Biochemist: Which surface of the addiction module toxin RelE does this minibinder cover?

The target sequence is MGEFQIVYSEGFSISLEQIIFQWENELGISQEKIQQFVTSIQRSLNLAAVFPQMYEEVSDIYHFNQPTYRIVIGKSYALFYRISEVKKEIYVGRIFQTKQFKVRF

The starting binder, 65 residues long, is MPELTPDEIIEELASDPRLREAFARLFDERKGGRLARILQSGREDSPEKVAAMNALLREARRALQ

In silico complex, binder last:
Amino acid sequence: MGEFQIVYSEGFSISLEQIIFQWENELGISQEKIQQFVTSIQRSLNLAAVFPQMYEEVSDIYHFNQPTYRIVIGKSYALFYRISEVKKEIYVGRIFQTKQFKVRF
Amino acid sequence: MPELTPDEIIEELASDPRLREAFARLFDERKGGRLARILQSGREDSPEKVAAMNALLREARRALQ
Repeated sequence: MGEFQIVYSEGFSISLEQIIFQWENELGISQEKIQQFVTSIQRSLNLAAVFPQMYEEVSDIYHFNQPTYRIVIGKSYALFYRISEVKKEIYVGRIFQTKQFKVRF
Repeated sequence: MPELTPDEIIEELASDPRLREAFARLFDERKGGRLARILQSGREDSPEKVAAMNALLREARRALQ
């Protein structure tokens, strides 16, 4: 049994780029804090790749029609992922602020 | 005996399928409790989560003996 492979959606890439852009250009967030954020995402996803069902399943909360898991990153952000047992993949959705309630995968 | 770092724990679970399975089973037994809620946070390097992961890892190792 191998670990799951992490696959990033277009939505993840776009949302991460938008967050980093806002942090750098509007909020003055340091590169060190940006790197810590990216590192936290990587560690959380690496753990999900070895234990995919550890994090909270939240499809009912966000009104998704398939099992969807959420990882809270820091205090204010979260990301979604889905598990494919057949493909052995962790499919990573958007990063969003935890105060948001209408969020697409 | 020092606690493993988050990256070391991930590597242990990635490299040992029996340990990974034992860890997952012990997590399932505790689902809905305080330990599981701490483990389900995305704060991988918080002292509380690191301690909880190490405690469950030690128990998983004992279960394999």

Structural biologist: It covers one face of a helix, the following loop and part of a nearby strand, a hydrophobic patch with polar edges. None of these binders has been made or assayed, so every structure and binding effect is a prediction.

Biochemist: Take the starting binder as the template, meaning the best design so far. Is I10A with A14Y an upgrade?

Structural biologist: No, it is predicted to be a large downgrade. In the binder's first helix, I10 rests against target N46 and L47, while A14 grazes target E3 and V50. The variant has no reliable placement. Alanine may leave a gap, or tyrosine may crowd the edge.

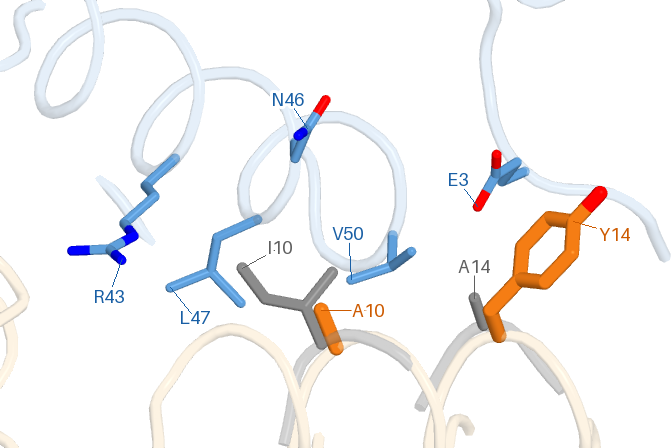
I10A and A14Y on the template's pose near target R43, N46, L47 and V50, with old side chains gray, new ones orange and target residues blue. Throughout, dashed lines are the polar contacts of just the one model drawn; the text counts only contacts that most of the models share.

Biochemist: Where does the R20T, F27K, M53F variant stand against the template?

Structural biologist: Far behind in predicted binding. Binder R20 and F27, in helix 2, cover target V50, F51 and M54, and M53 in helix 4 meets target L47. No dependable complex emerges. Putting a charged lysine against hydrophobic residues is one plausible cause.

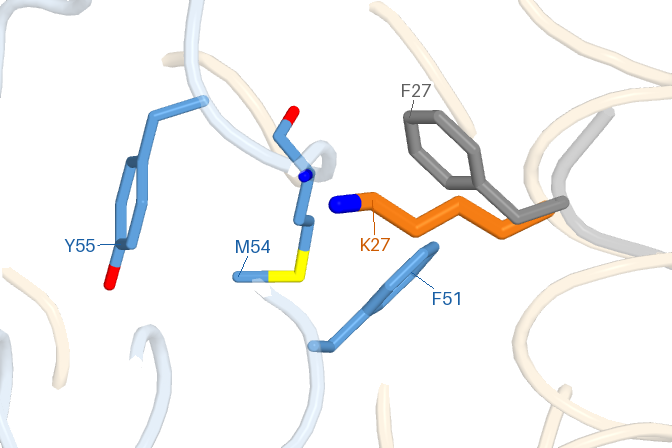
F27K on the template's pose, beside target F51, M54 and Y55.

Biochemist: So if I introduce A14I and G42L, does binding go down?

Structural biologist: Yes, predicted binding drops sharply. The binder's loop residue G42 makes a backbone hydrogen bond with target V72. The variant's contacts are uncertain, but leucine may resist a backbone shape that glycine adopts easily.

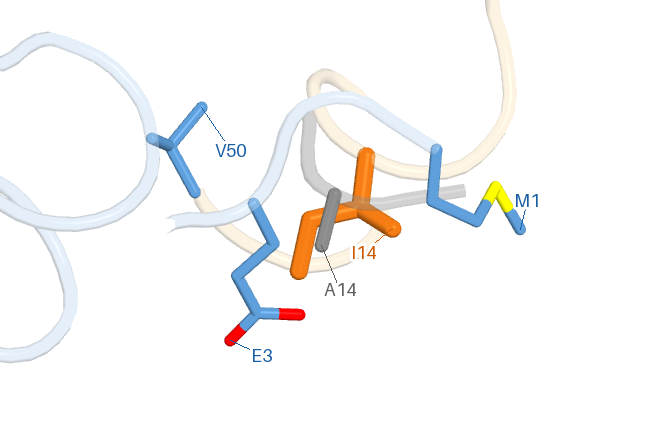
A14I near target M1, E3 and V50.

Biochemist: Are R20W, Q40M and M53L an upgrade?

Structural biologist: No, a steep computed downgrade, with no settled binding mode. Q40, in binder helix 3, hydrogen-bonds to the backbone of target M54, which a methionine side chain cannot reproduce. The other mutations reshape side chains lying against target V50 and L47, so any could contribute.

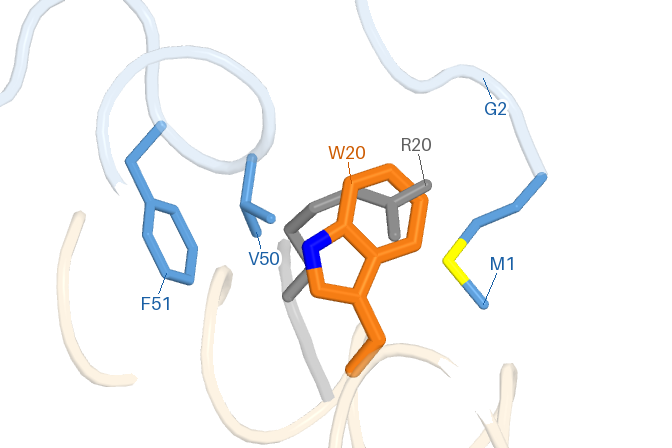
R20W near target V50 and F51.

Biochemist: Where does I10W with G42Y stand?

Structural biologist: Far behind the template, by prediction. Tryptophan may be too bulky for the spot on target N46 and L47, and tyrosine may distort the loop at target V72. That is inference, since the variant cannot be placed reliably.

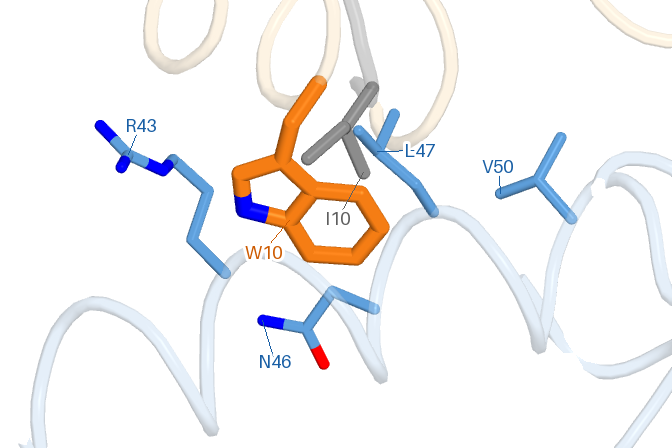
I10W among target R43, N46, L47 and V50.

Biochemist: With P17Y, Q40F and E44L, does binding go down?

Structural biologist: Yes, it is expected to fall a long way. Binder P17 has no lasting contact, but Q40 bonds to target M54, and loop residue E44 to target S44 and Y55. The new arrangement is unresolved, though neither phenylalanine nor leucine can supply those side-chain hydrogen bonds.

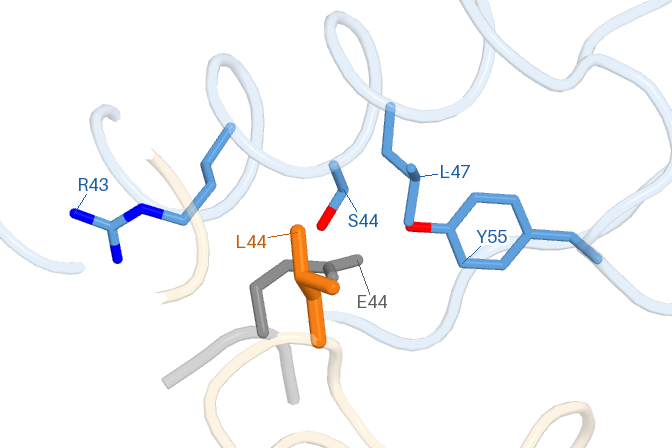
E44L near target R43, S44, L47 and Y55.

Biochemist: Is A24M with F27Q an upgrade?

Structural biologist: No, a major predicted downgrade, without a trustworthy pose. Binder A24 and F27 both lean on target F51, and F27 also reaches target M54. Trading that aromatic ring for a polar amide probably weakens the hydrophobic cluster.

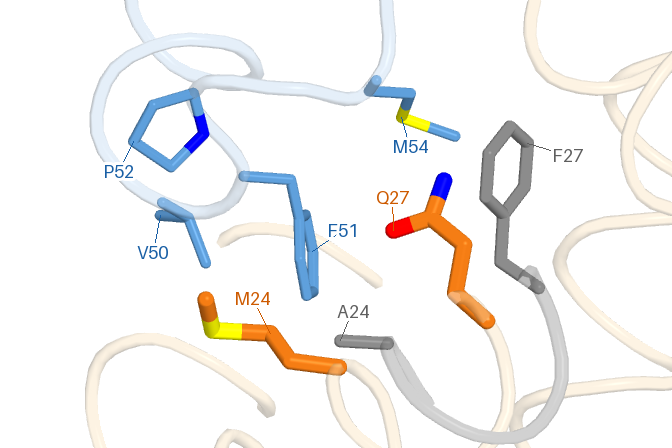
A24M and F27Q near target V50, F51, P52 and M54.

Biochemist: How does the I10Q, F27I, K49V variant compare?

Structural biologist: It is computed to trail the template badly. It alters the binder's packing on target L47, F51 and M54, and removes the helix 4 lysine that bonds to target Y55. With no clear structure for the complex, I cannot separate those effects.

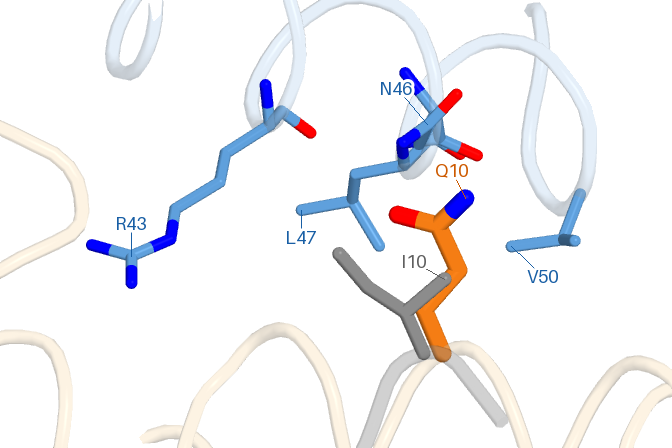
I10Q on the template's pose, near target R43, N46, L47 and V50.

Biochemist: If I introduce D7T, F23N and L39F, does binding go down?

Structural biologist: Yes, steeply in the prediction. Binder D7 forms a salt bridge with target R43, F23 sits against target F51, and L39 brushes target M54. The variant's position is uncertain, but losing both a charge pair and an aromatic contact could explain the drop.

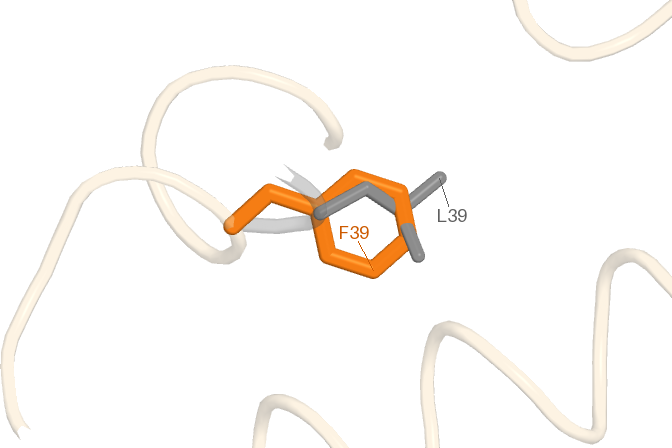
L39F on the template's pose, with no target residue close enough to draw.

Biochemist: Is L39D with E44V an upgrade?

Structural biologist: No, a large modelled downgrade, with no convincing fit. Aspartate brings charge near the hydrophobic target M54, while valine cannot keep the glutamate's hydrogen bonds to target S44 and Y55. Either might be responsible.

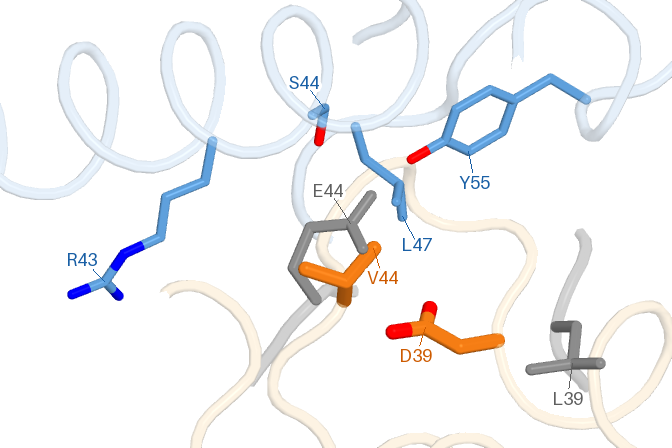
E44V and L39D on the template's pose, with target R43, S44, L47 and Y55.

Biochemist: Where does the M1Q, A24E, S41D variant stand?

Structural biologist: Ahead in predicted binding, so it becomes the template. Binder position 1 still has no lasting contact, E24 rests on target F51 as alanine did, and position 41 shifts its light touch from target Y55 to V72. Elsewhere, binder I10 gains target V50 and the binder's own R43 meets target G74, while binder E44 loses its bonds to target S44 and Y55. The loop seems to resettle, but these contacts do not clearly explain the gain.

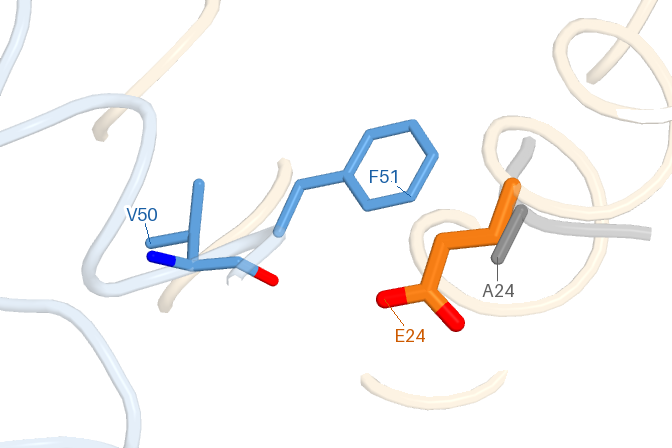
A24E beside target V50 and F51.

Biochemist: So if I add R20L, E24M and E44D, does binding go down?

Structural biologist: No, it is predicted to go up, and all three mutations enter the template. Binder L20 gives up the salt bridge that arginine makes with target E3 in the previous template, but keeps target V50. Binder M24 stays on target F51, and both nonpolar replacements plausibly suit that greasy patch.

Where binder E44 only skims target Q36 and S40, the shorter D44 hydrogen-bonds to S40 and pairs with target R43. Binder D45 loses its own bridge to that arginine, and L13 leaves target V50. No single mutation can take the credit.

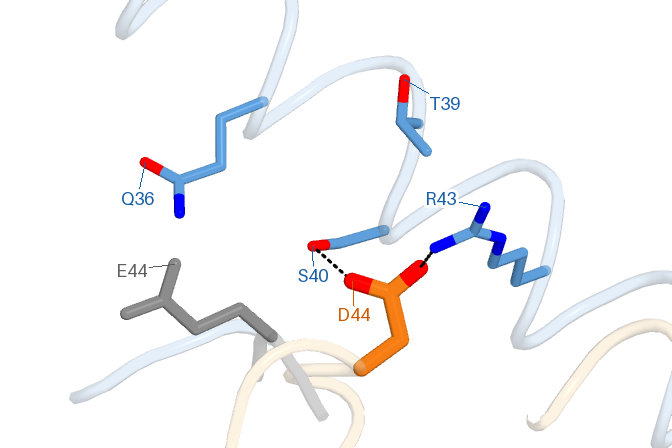
E44D near target Q36, T39, S40 and R43.

Biochemist: Are D7Q, S15Y and D45M an upgrade?

Structural biologist: No, a severe predicted downgrade that leaves the pose undefined. Binder S15 has no persistent contact and D45 only grazes target Q36, whereas D7 pairs with target R43. Neutralizing D7 is the likeliest cause, consistent with the variant containing D7T.

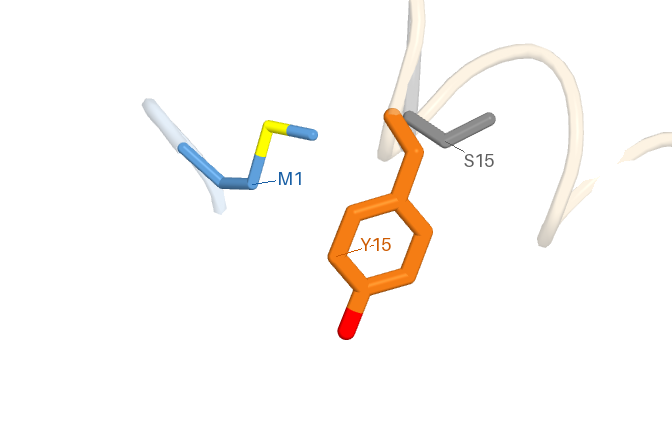
S15Y on the template's pose, near target M1.

Biochemist: Where does Q40A with D41S stand?

Structural biologist: Ahead, by prediction, and both carry forward, restoring the original serine at 41. Binder Q40 bonds to the backbone of target M54; A40 instead lies against target E56 and bonds to it backbone to backbone, while keeping contact with target Y55. Where D41 only brushes the target strand, S41 makes a backbone hydrogen bond with target V72.

Binder R43 moves from target G74 to bond with V72 as well, and L39 settles on target M54, while G42 releases target S44 and V72. Smaller, uncharged side chains may let the end of helix 3 approach closely enough for the backbones to pair.

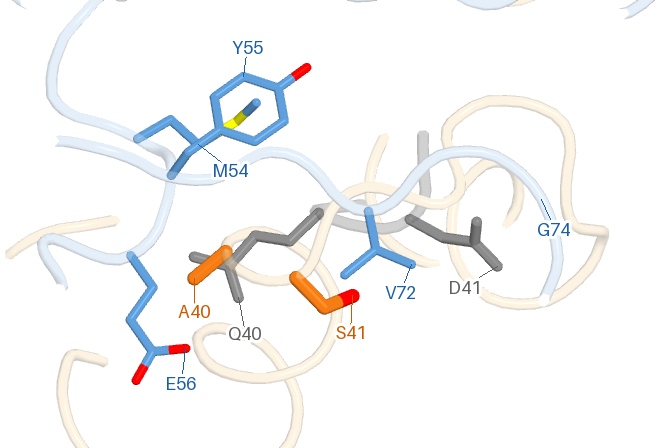
Q40A and D41S near target M54, Y55, E56, V72 and G74.

Biochemist: If I introduce A14R, L20F and R43K, does binding go down?

Structural biologist: Yes, modelled binding drops heavily, and no reliable pose remains. Binder A14 and L20 both sit by target V50, where larger residues may collide. Lysine could in principle keep binder R43's backbone bond to target V72, though it might pack differently.

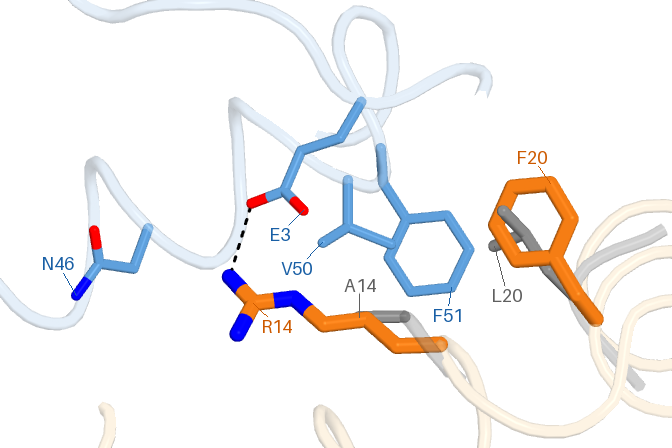
A14R and L20F near target E3, N46, V50 and F51.

Biochemist: Are L20E, A40T and D44L an upgrade?

Structural biologist: No, a large downgrade is expected. In this template, binder D44 hydrogen-bonds to target S44 and Y55, which leucine's side chain cannot do. Glutamate puts charge against target V50, and branched threonine may crowd target Y55 and E56. Without a dependable pose, these remain possibilities.

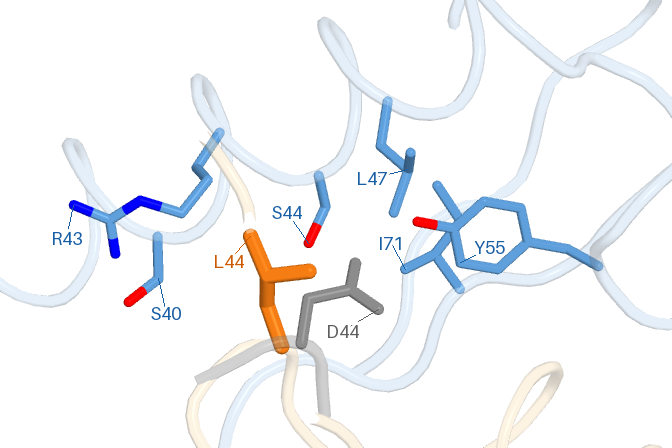
D44L on the template's pose, near target S40, R43, S44 and Y55.

Biochemist: Which design is best overall?

Structural biologist: The one carrying M1Q, R20L, A24M, Q40A and E44D. It is predicted to bind far better than the start, with a confidently modelled interface.

Its sequence is QPELTPDEIIEELASDPRLLEAFMRLFDERKGGRLARILASGRDDSPEKVAAMNALLREARRALQ

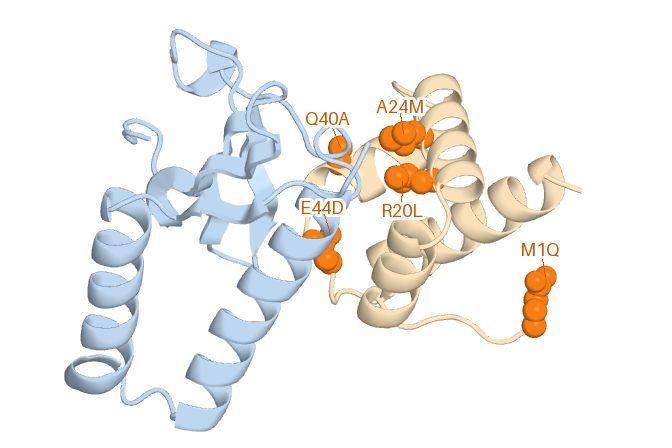
The whole final complex, with the target pale blue, the binder pale orange and side chains that differ from the start as orange spheres.

Biochemist: What does this target want from a binder?

Structural biologist: The predictions favor a continuous hydrophobic face: binder I10 and M53 on target L47, L20 on target V50, F23, M24 and F27 around target F51, and L39 on target M54. They favor small residues at binder 40 and 41, with backbone bonds from A40 to target E56 and from binder S41 and R43 to target V72. At the polar edge they favor acids, with binder D7 and D45 pairing with target R43, and D44 bonding to target S44 and Y55.

They disfavor variants that put polar residues at binder 23 or 27, bulk at 14 or 42, aromatic rings at 20, or hydrophobic residues at 44, and those that replace D7 or I10. Because every variant combines mutations, each positional preference is an inference.